The target was a eukaryotic protein containing a glutaredoxin domain, a small fold typically associated with thiol–disulfide exchange. The site comprised its N-terminal segment and a patch of loop and helix from further along the chain.

Target sequence: MASGSQGINISEMIDNLINNNKVMVFSKSYCPYCLNAKDLLDELNIPFRTIELDQDPLGYLIQDTLSKMTGQWTVPNIFINGRSIGGCDDLNILHTKGQLEEILAE

Starting minibinder, 77 residues: SLRVYQFDLKDMSEKEIEEAMKRLKRLLKELKKEGYEGKAHLVNPPQGPTAVVSFEGLDDEDDIQRIGERLEAVVFQ

In silico complex, binder last:
């Protein structure tokens, strides 16, 4: 199916993903930090949406746009309730401090 | 803001893909003369080869559709 004649706005697509999912994880399928972040979310029974940038034709453009939006090029790039959380270390810190449930409830 | 088109090339041979990318690059030169500066890339995700064409600041709805139709016609010529 050729959907190529309809141009998409990358920023709008990213905003939709972030705003329509309580937890949104921009990921690469082979990345250990991405796997660790997903394992933590799974262990805590927190639902999340993911997009695997290494498997998406627009992955590089998505990653570049996220870098411009957040200042973070790296994956995982995590959003909760539309708010930029950062990466795997940032998620772990929130969990260790007991703050993750509060952010999810916002 | 970045405006992006993608074209699935999975049913094309390597030779057909090479020629499609050449036609795309020629069209981009014409579009540059019309004031639209775009870039074309060939990527190879798991679902197959894909042409990705991007333009910075392309926001007029009639232009978006017209340029998309020209790109598609050239790719699948």
């Amino acid at each position: 199916m050729a959907s190529g004649s309809q141009g998409i706005n990358i920023s709008e697509m990213i905003d939709n993903l972030i705003n329509n999912n309580k937890v949104m994880v921009f990921s690469k399928s082979y990345c250990p930090y991405c796997l660790n972040a997903k394992d933590l979310l799974d262990e805590l029974n927190i639902p999340f949406r993911t997009i695997e940038l290494d498997q998406d034709p627009l992955g590089y453009l998505i990653q570049d746009t996220l870098s411009k939006m957040t200042g973070q090029w790296t994956v995982p790039n995590i959003f909760i309730n539309g708010r930029s959380i950062g990466g795997c270390d940032d998620l772990n810190i929130l969990h260790t401090k007991g703050q993750l449930e509060e952010i999810l409830a916002e | 803001s970045l405006r992006v088109y993608q074209f699935d090339l999975k049913d094309m041979s390597e030779k057909e893909i090479e020629e499609a990318m050449k036609r795309l690059k020629r069209l981009l030169k014409e579009l540059k003369k019309e004031g639209y500066e775009g870039k074309a890339h060939l990527v190879n995700p798991p679902q197959g080869p894909t042409a990705v064409v991007s333009f910075e600041g392309l926001d007029d709805e009639d232009d978006i559709q017209r340029i998309g139709e020209r790109l598609e016609a050239v790719v699948f010529q």

In the starting design, the binder's first strand ran alongside target Gly4 to Ile10, with binder Leu2 and Val4 forming backbone hydrogen bonds to target Ile10 and Ile8. The binder's other strands and a loop met target Gln55, Pro57 and Leu58, while its second helix reached target Ser5. All structures and binding effects described here were computational predictions, not experimental observations. Each trial altered the binder and was compared with the incumbent, the best design up to that point.

## Trial 1: position 52

Substituting Val52 to Ile left the modelled interface essentially unchanged, and the starting design remained the incumbent. On the binder's third strand, valine had rested against target Leu58; isoleucine also reached target Pro57. The extra methylene was apparently accommodated without benefit.

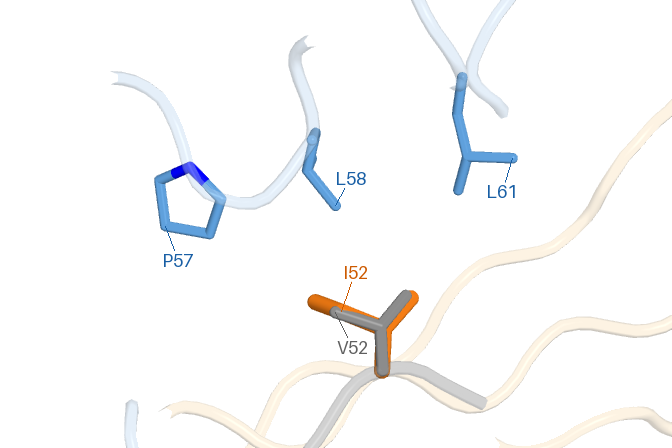
Val52 to Ile near target Pro57, Leu58 and Leu61, with the old side chain gray, the new one orange and target residues blue. Each close-up shows one of several predicted models, with close polar atoms joined by dashes; only those that persist from model to model count as bonds in the text.

## Trial 2: position 5

With Tyr5 to Ile, the modelled interface deteriorated sharply, and the substitution was discarded. The tyrosine, on the binder's first strand, had lain along target Ser5, Gln6 and Gly7, whereas the variant could not be placed reliably on the target. A broad ring probably covers this stretch of mostly small residues better than a compact, branched side chain.

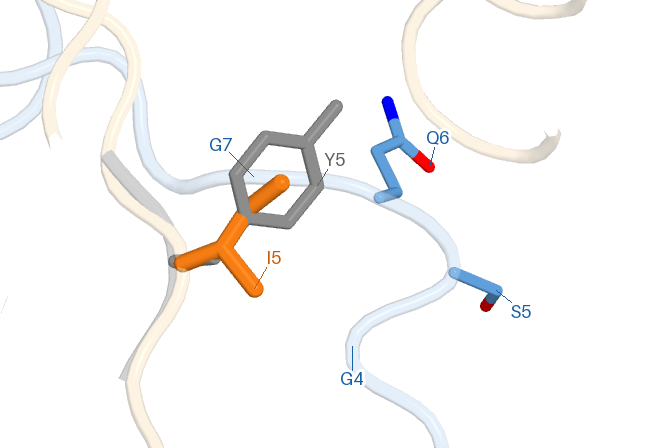
Tyr5 to Ile beside target Gly4, Ser5, Gln6 and Gly7.

## Trial 3: position 2

Leu2 to Ile improved the modelled interface and gave a new incumbent. Both residues made the backbone hydrogen bond to target Ile10, but side-chain contact shifted from target Leu61 to Ile10 itself. Binder Ser1 lost its hydrogen bond to target Asn9. Isoleucine favors strand conformations and may have steadied this end of the pairing while keeping it hydrophobic.

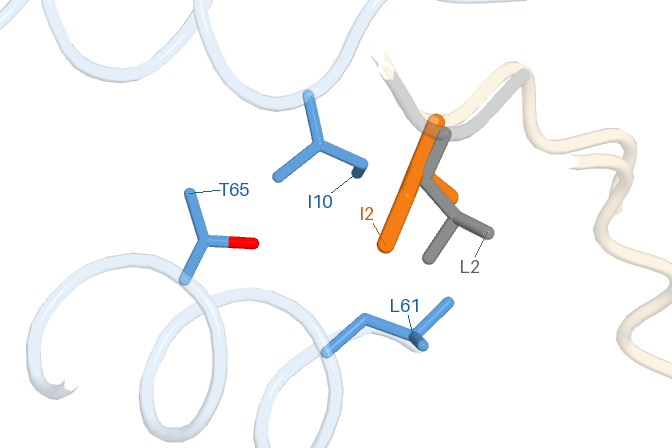
Leu2 to Ile with target Ile10, Leu61 and Thr65.

## Trial 4: position 72

The modelled interface deteriorated on changing Glu72 to Lys, so glutamate was retained. From the binder's second helix it had hydrogen-bonded to target Ser5, which lysine merely touched. Binder Arg3 also lost its hydrogen bond to the backbone of target Gly7. An acidic group may suit the neighborhood of the serine better than a long, positively charged side chain.

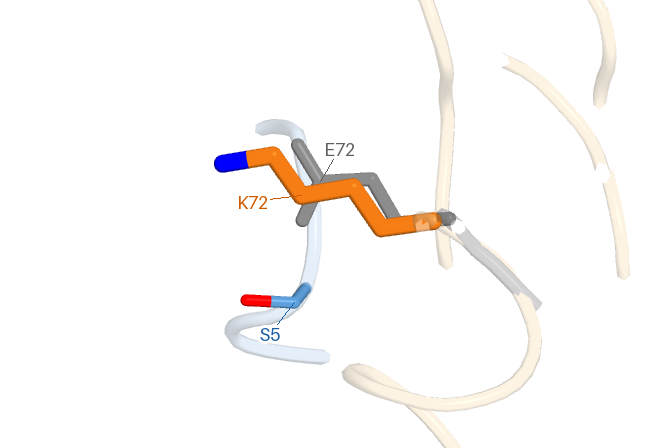
Glu72 to Lys next to target Ser5.

## Trial 5: positions 6 and 72

Gln6 to Asn together with Glu72 to Arg caused a large deterioration of the modelled interface, and neither was kept. Binder Gln6 had contacted target Leu58, and binder Glu72 had hydrogen-bonded to target Ser5; the variant had no dependable binding arrangement. Asparagine may have been too short to reach the leucine, and arginine repeated the earlier charge reversal, but their effects could not be separated.

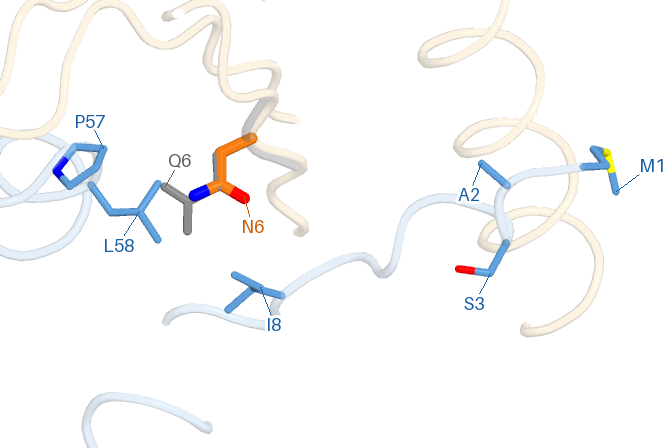
Gln6 to Asn amid target residues including Ile8, Pro57 and Leu58.

## Trial 6: positions 1 and 4

When Ser1 to Ala was combined with Val4 to Ile, the modelled interface deteriorated severely, and the incumbent stood. Binder Ser1 had only grazed target Asn9, whereas binder Val4 had paired with the backbone of target Ile8 and nestled against target Ile10, Leu58 and Leu61. The variant's position on the target was uncertain. Crowding in this hydrophobic cluster was a plausible cause, although the alanine could not be excluded.

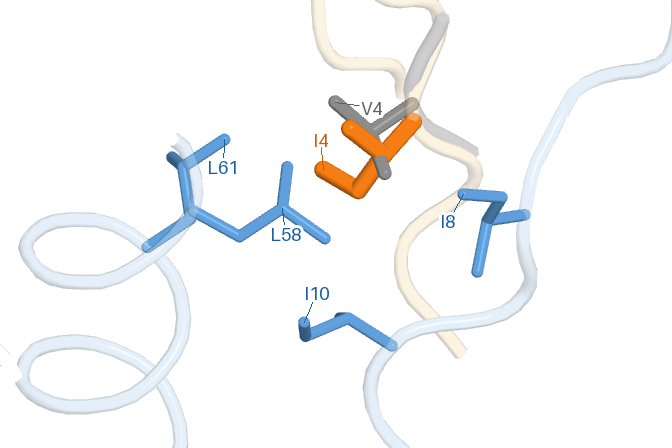
Val4 to Ile among target Ile8, Ile10, Leu58 and Leu61.

## Trial 7: position 4

Val4 to Ser produced a steep deterioration in the modelled interface and was rejected. No reliable complex emerged in place of the valine's contacts with target Ile8, Ile10, Leu58 and Leu61. Serine would leave space unfilled and put a hydroxyl among nonpolar groups. Taken with the preceding trial, this suggested a need for a hydrophobic residue, perhaps of closely defined size.

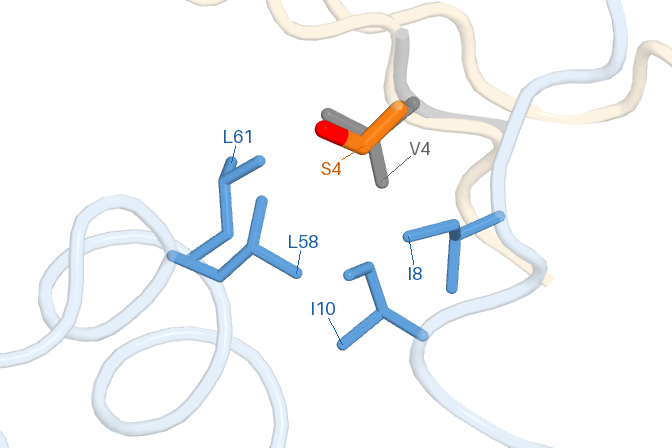
Val4 to Ser among target Ile8, Ile10, Leu58 and Leu61.

## Trial 8: position 6

Changing Gln6 to Met improved the modelled interface, and this design became the incumbent. Glutamine had contacted target Leu58; methionine kept that contact and extended to target Ala2 and Pro57. A flexible, nonpolar side chain of similar length probably matched these hydrophobic surfaces better than an amide. The gain came despite the loss of the hydrogen bond from binder Arg3 to the backbone of target Gly7.

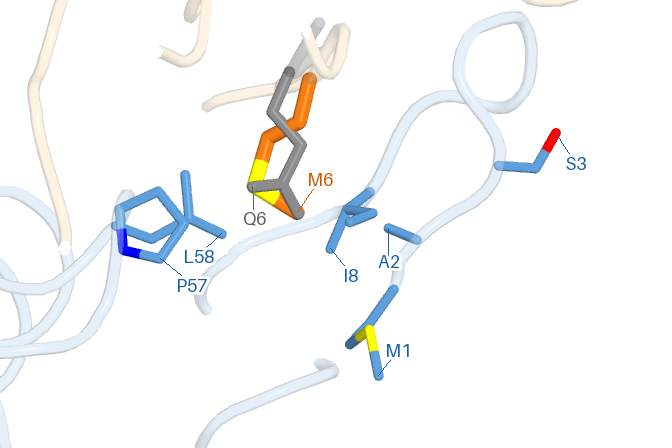
Gln6 to Met amid target residues including Ala2, Pro57 and Leu58.

## Trial 9: positions 3 and 45

The pair Arg3 to Glu and Pro45 to Val improved the modelled interface, and both were carried forward. Glutamate preserved the arginine's contacts with target Gly7, Ile8 and Asn9 and added a hydrogen bond to the Ile8 backbone. In the binder's loop, proline had met only target Pro57, while valine also covered target Gln55 and Asp56.

Elsewhere, binder Ser1 regained its hydrogen bond to target Asn9, and binder Met6 formed a backbone hydrogen bond with target Ser3. Better strand pairing, broader loop contact or both could have accounted for the gain.

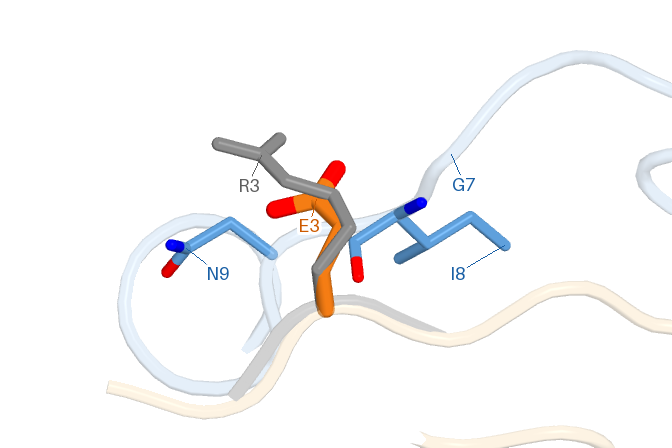
Arg3 to Glu alongside target Gly7, Ile8 and Asn9.

## Trial 10: position 68

After Gly68 to Tyr, the modelled interface deteriorated markedly, so glycine stayed. This residue of the binder's second helix had scarcely reached target Ser5. The new ring contacted target Gly4 and Gln6, but binder Tyr5 lost target Ser5, and binder Met6 lost target Met1 and Ala2. The added bulk seemed to displace the target's N-terminal segment from its place along the first strand.

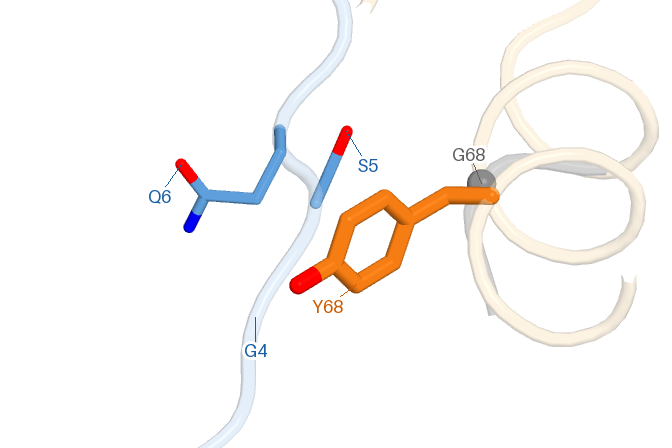
Gly68 to Tyr near target Gly4, Ser5 and Gln6.

## Trial 11: position 64

Ile64 to Val made no appreciable difference to the modelled interface and was not adopted. Both side chains, on the binder's second helix, had only marginal contact with target Ser5 and Gly7. Shortening so peripheral a residue presumably removed little that mattered.

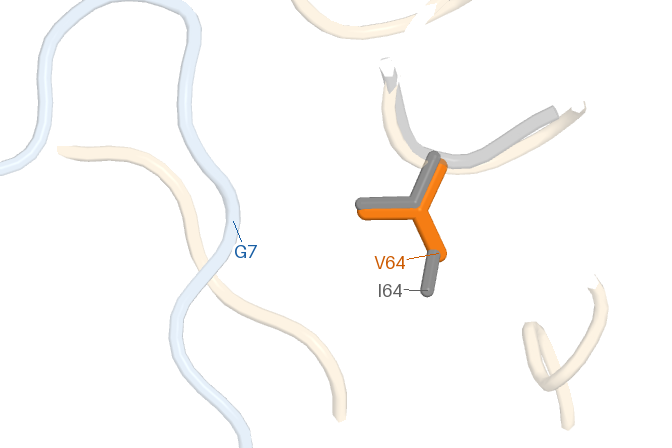
Ile64 to Val near target Gly7.

## Trial 12: positions 32 and 42

With Lys32 to Arg and Leu42 to Val, the modelled interface improved, and both entered the incumbent. Neither position, on the binder's first helix and second strand respectively, made persistent contact with the target before or after. The contacts therefore did not explain the result. An effect on the binder's own fold was possible, but could not be assigned to either substitution.

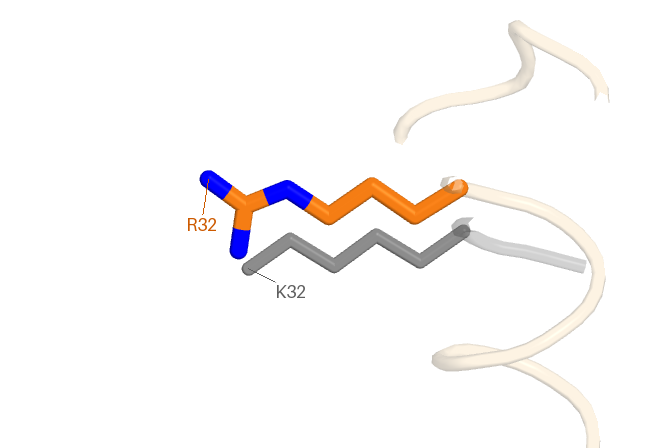
Lys32 to Arg, with no target residue close enough to be drawn.

## Trial 13: position 52

Val52 to Tyr led to a large deterioration of the modelled interface and was dropped. In the incumbent, valine contacted target Pro57; tyrosine added target Leu58, and binder Met6 gained target Ile8. However, binder Val4 parted from target Leu61, binder Met6 from target Pro57, and binder Val45 from target Gln55. Since isoleucine had been tolerated, the much larger ring probably exceeded the available room and disturbed its neighbors.

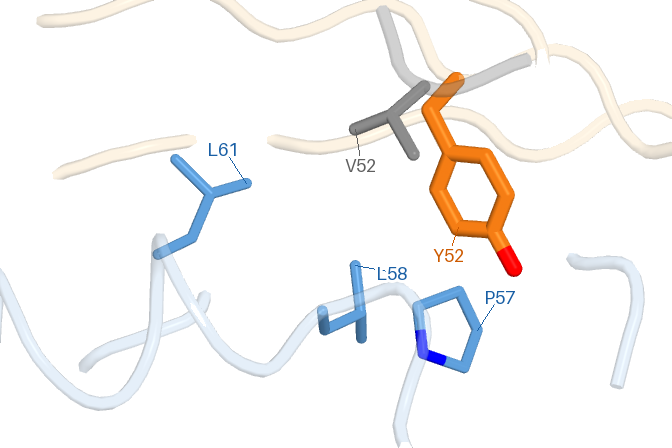
Val52 to Tyr facing target Pro57, Leu58 and Leu61.

## Trial 14: position 2

The modelled interface deteriorated greatly with Ile2 to Asn, and isoleucine was retained. Both the backbone pairing and the side-chain contact with target Ile10 disappeared, replaced by a backbone hydrogen bond to target Asn9. Binder Ser1 lost its own bond to that asparagine. Unlike leucine or isoleucine, a small polar residue apparently could not hold this end of the strand against the target's hydrophobic surface.

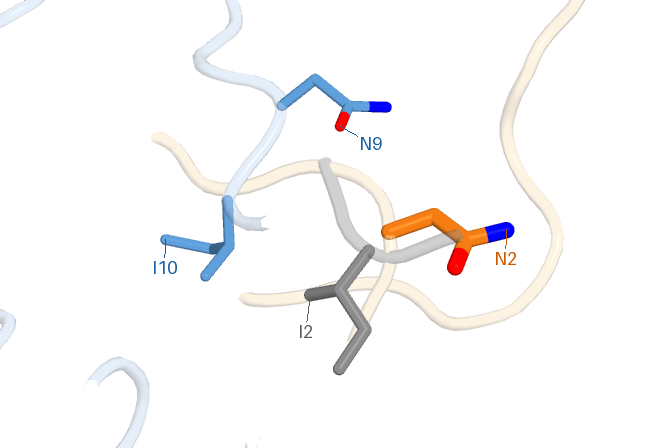
Ile2 to Asn beside target Asn9 and Ile10.

## Trial 15: positions 65 and 72

Gln65 to Arg with Glu72 to Asp left the modelled interface much as it was, and the incumbent was unchanged. On the binder's second helix, Gln65 had brushed target Ser5, whereas arginine made no lasting contact. Binder Glu72, by now touching that serine without a hydrogen bond, gave way to an aspartate that hardly reached it. Binder Val4 also lost target Leu61. These losses appeared to cost little.

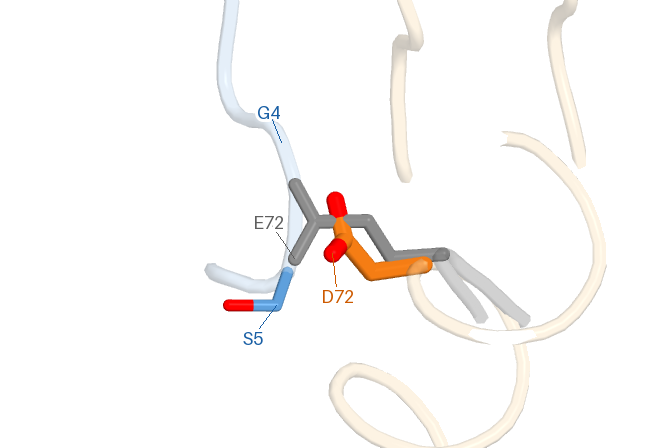
Glu72 to Asp near target Gly4 and Ser5.

## Trial 16: position 69

For Glu69 to Asp, the modelled interface held steady, and the substitution was not taken forward. The glutamate, also on the binder's second helix, had made only slight contact with target Ser5, while aspartate hydrogen-bonded to it. Such a bond, if exposed to competing water, may contribute little.

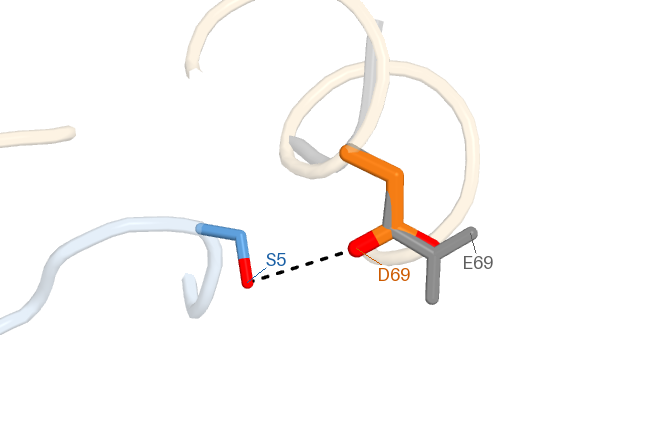
Glu69 to Asp next to target Ser5.

## Trial 17: position 72

On its own, Glu72 to Asp had no clear effect on the modelled interface, so the incumbent remained. Contact with target Ser5 again dwindled, and binder Val4 again lost target Leu61, suggesting that the arginine at binder position 65 had mattered little. Because aspartate was tolerated and lysine was not, charge seemed more important here than close contact with the serine.

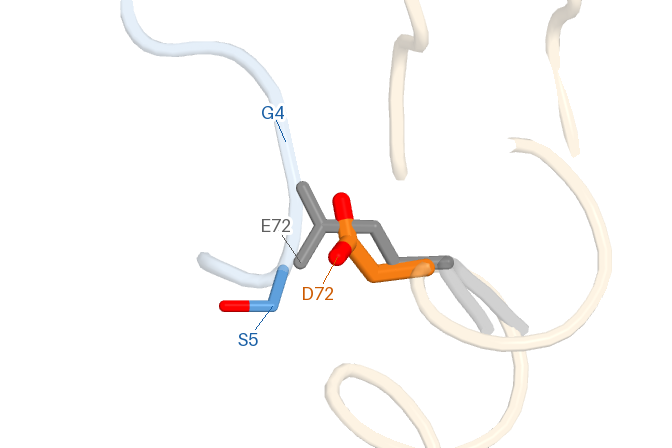
Glu72 to Asp, made alone, near target Gly4 and Ser5.

## Trial 18: positions 3 and 7

Combining Glu3 to Gln with Phe7 to Gln made the modelled interface deteriorate drastically, and both were discarded. Binder Glu3 had lain along target Gly7 to Asn9 and hydrogen-bonded to the Ile8 backbone, while binder Phe7 had covered target Gly4. The variant could not be positioned with any certainty. Since arginine had also served at position 3, loss of the aromatic ring was the more suspect change, though neither was tested alone.

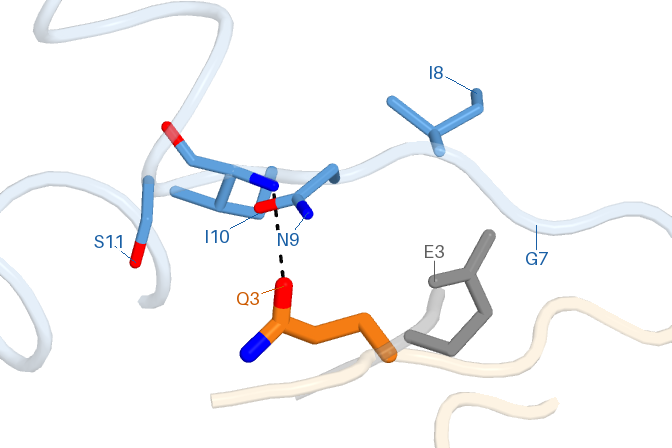
Glu3 to Gln along target Gly7 to Ser11.

## Trial 19: position 5

Tyr5 to Thr brought a pronounced deterioration of the modelled interface, and tyrosine was kept. Threonine still met target Ser5 and Gln6 but no longer reached target Gly7. Binder Glu3 lost side-chain contact with target Ile8 and Asn9, and binder Met6 lost its backbone hydrogen bond to target Ser3. As with isoleucine, a short, branched residue seemed unable to replace the ring, which may support the pairing on both sides.

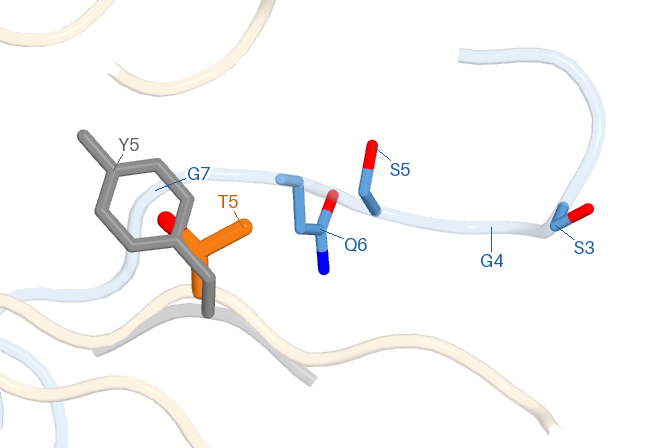
Tyr5 to Thr along target Ser3 to Gly7.

## The resulting design and the target's preferences

The best design was the incumbent established in trial 12, carrying Leu2 to Ile, Arg3 to Glu, Gln6 to Met, Lys32 to Arg, Leu42 to Val and Pro45 to Val. Its modelled interface was greatly improved over the start and was predicted with confidence.

Final sequence: SIEVYMFDLKDMSEKEIEEAMKRLKRLLKELRKEGYEGKAHVVNVPQGPTAVVSFEGLDDEDDIQRIGERLEAVVFQ

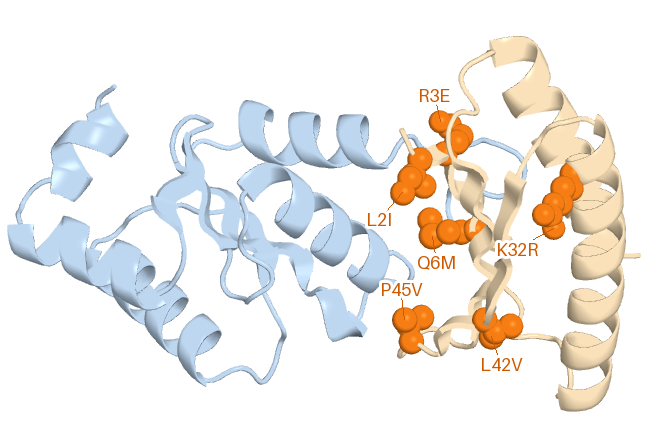
The whole final complex, with the target pale blue, the binder pale orange and side chains that differ from the start as orange spheres.

The predictions favored a binder strand paired with the target's N-terminal segment, with backbone hydrogen bonds from binder Ile2 to target Ile10, Val4 to target Ile8, and Met6 to target Ser3 and Gly4. One face of that strand needed hydrophobic side chains: isoleucine at position 2, valine at 4 and methionine at 6, together meeting target Ile10, Pro57, Leu58 and Leu61. The other face favored tyrosine at position 5 and, less certainly, phenylalanine at 7, over target Gly4 to Gly7.

Around this core, the predictions favored a modest aliphatic residue at binder position 52, room for the target beside Gly68, and an acidic residue at 72. Binder Glu3 and Val45, like Arg32 and Val42, were supported only as pairs, and an extra hydrogen bond to target Ser5 brought no evident gain. The changes to avoid were small polar residues at binder positions 2 and 4, short branched residues at 5, bulky rings at 52 and 68, and positive charge at 72.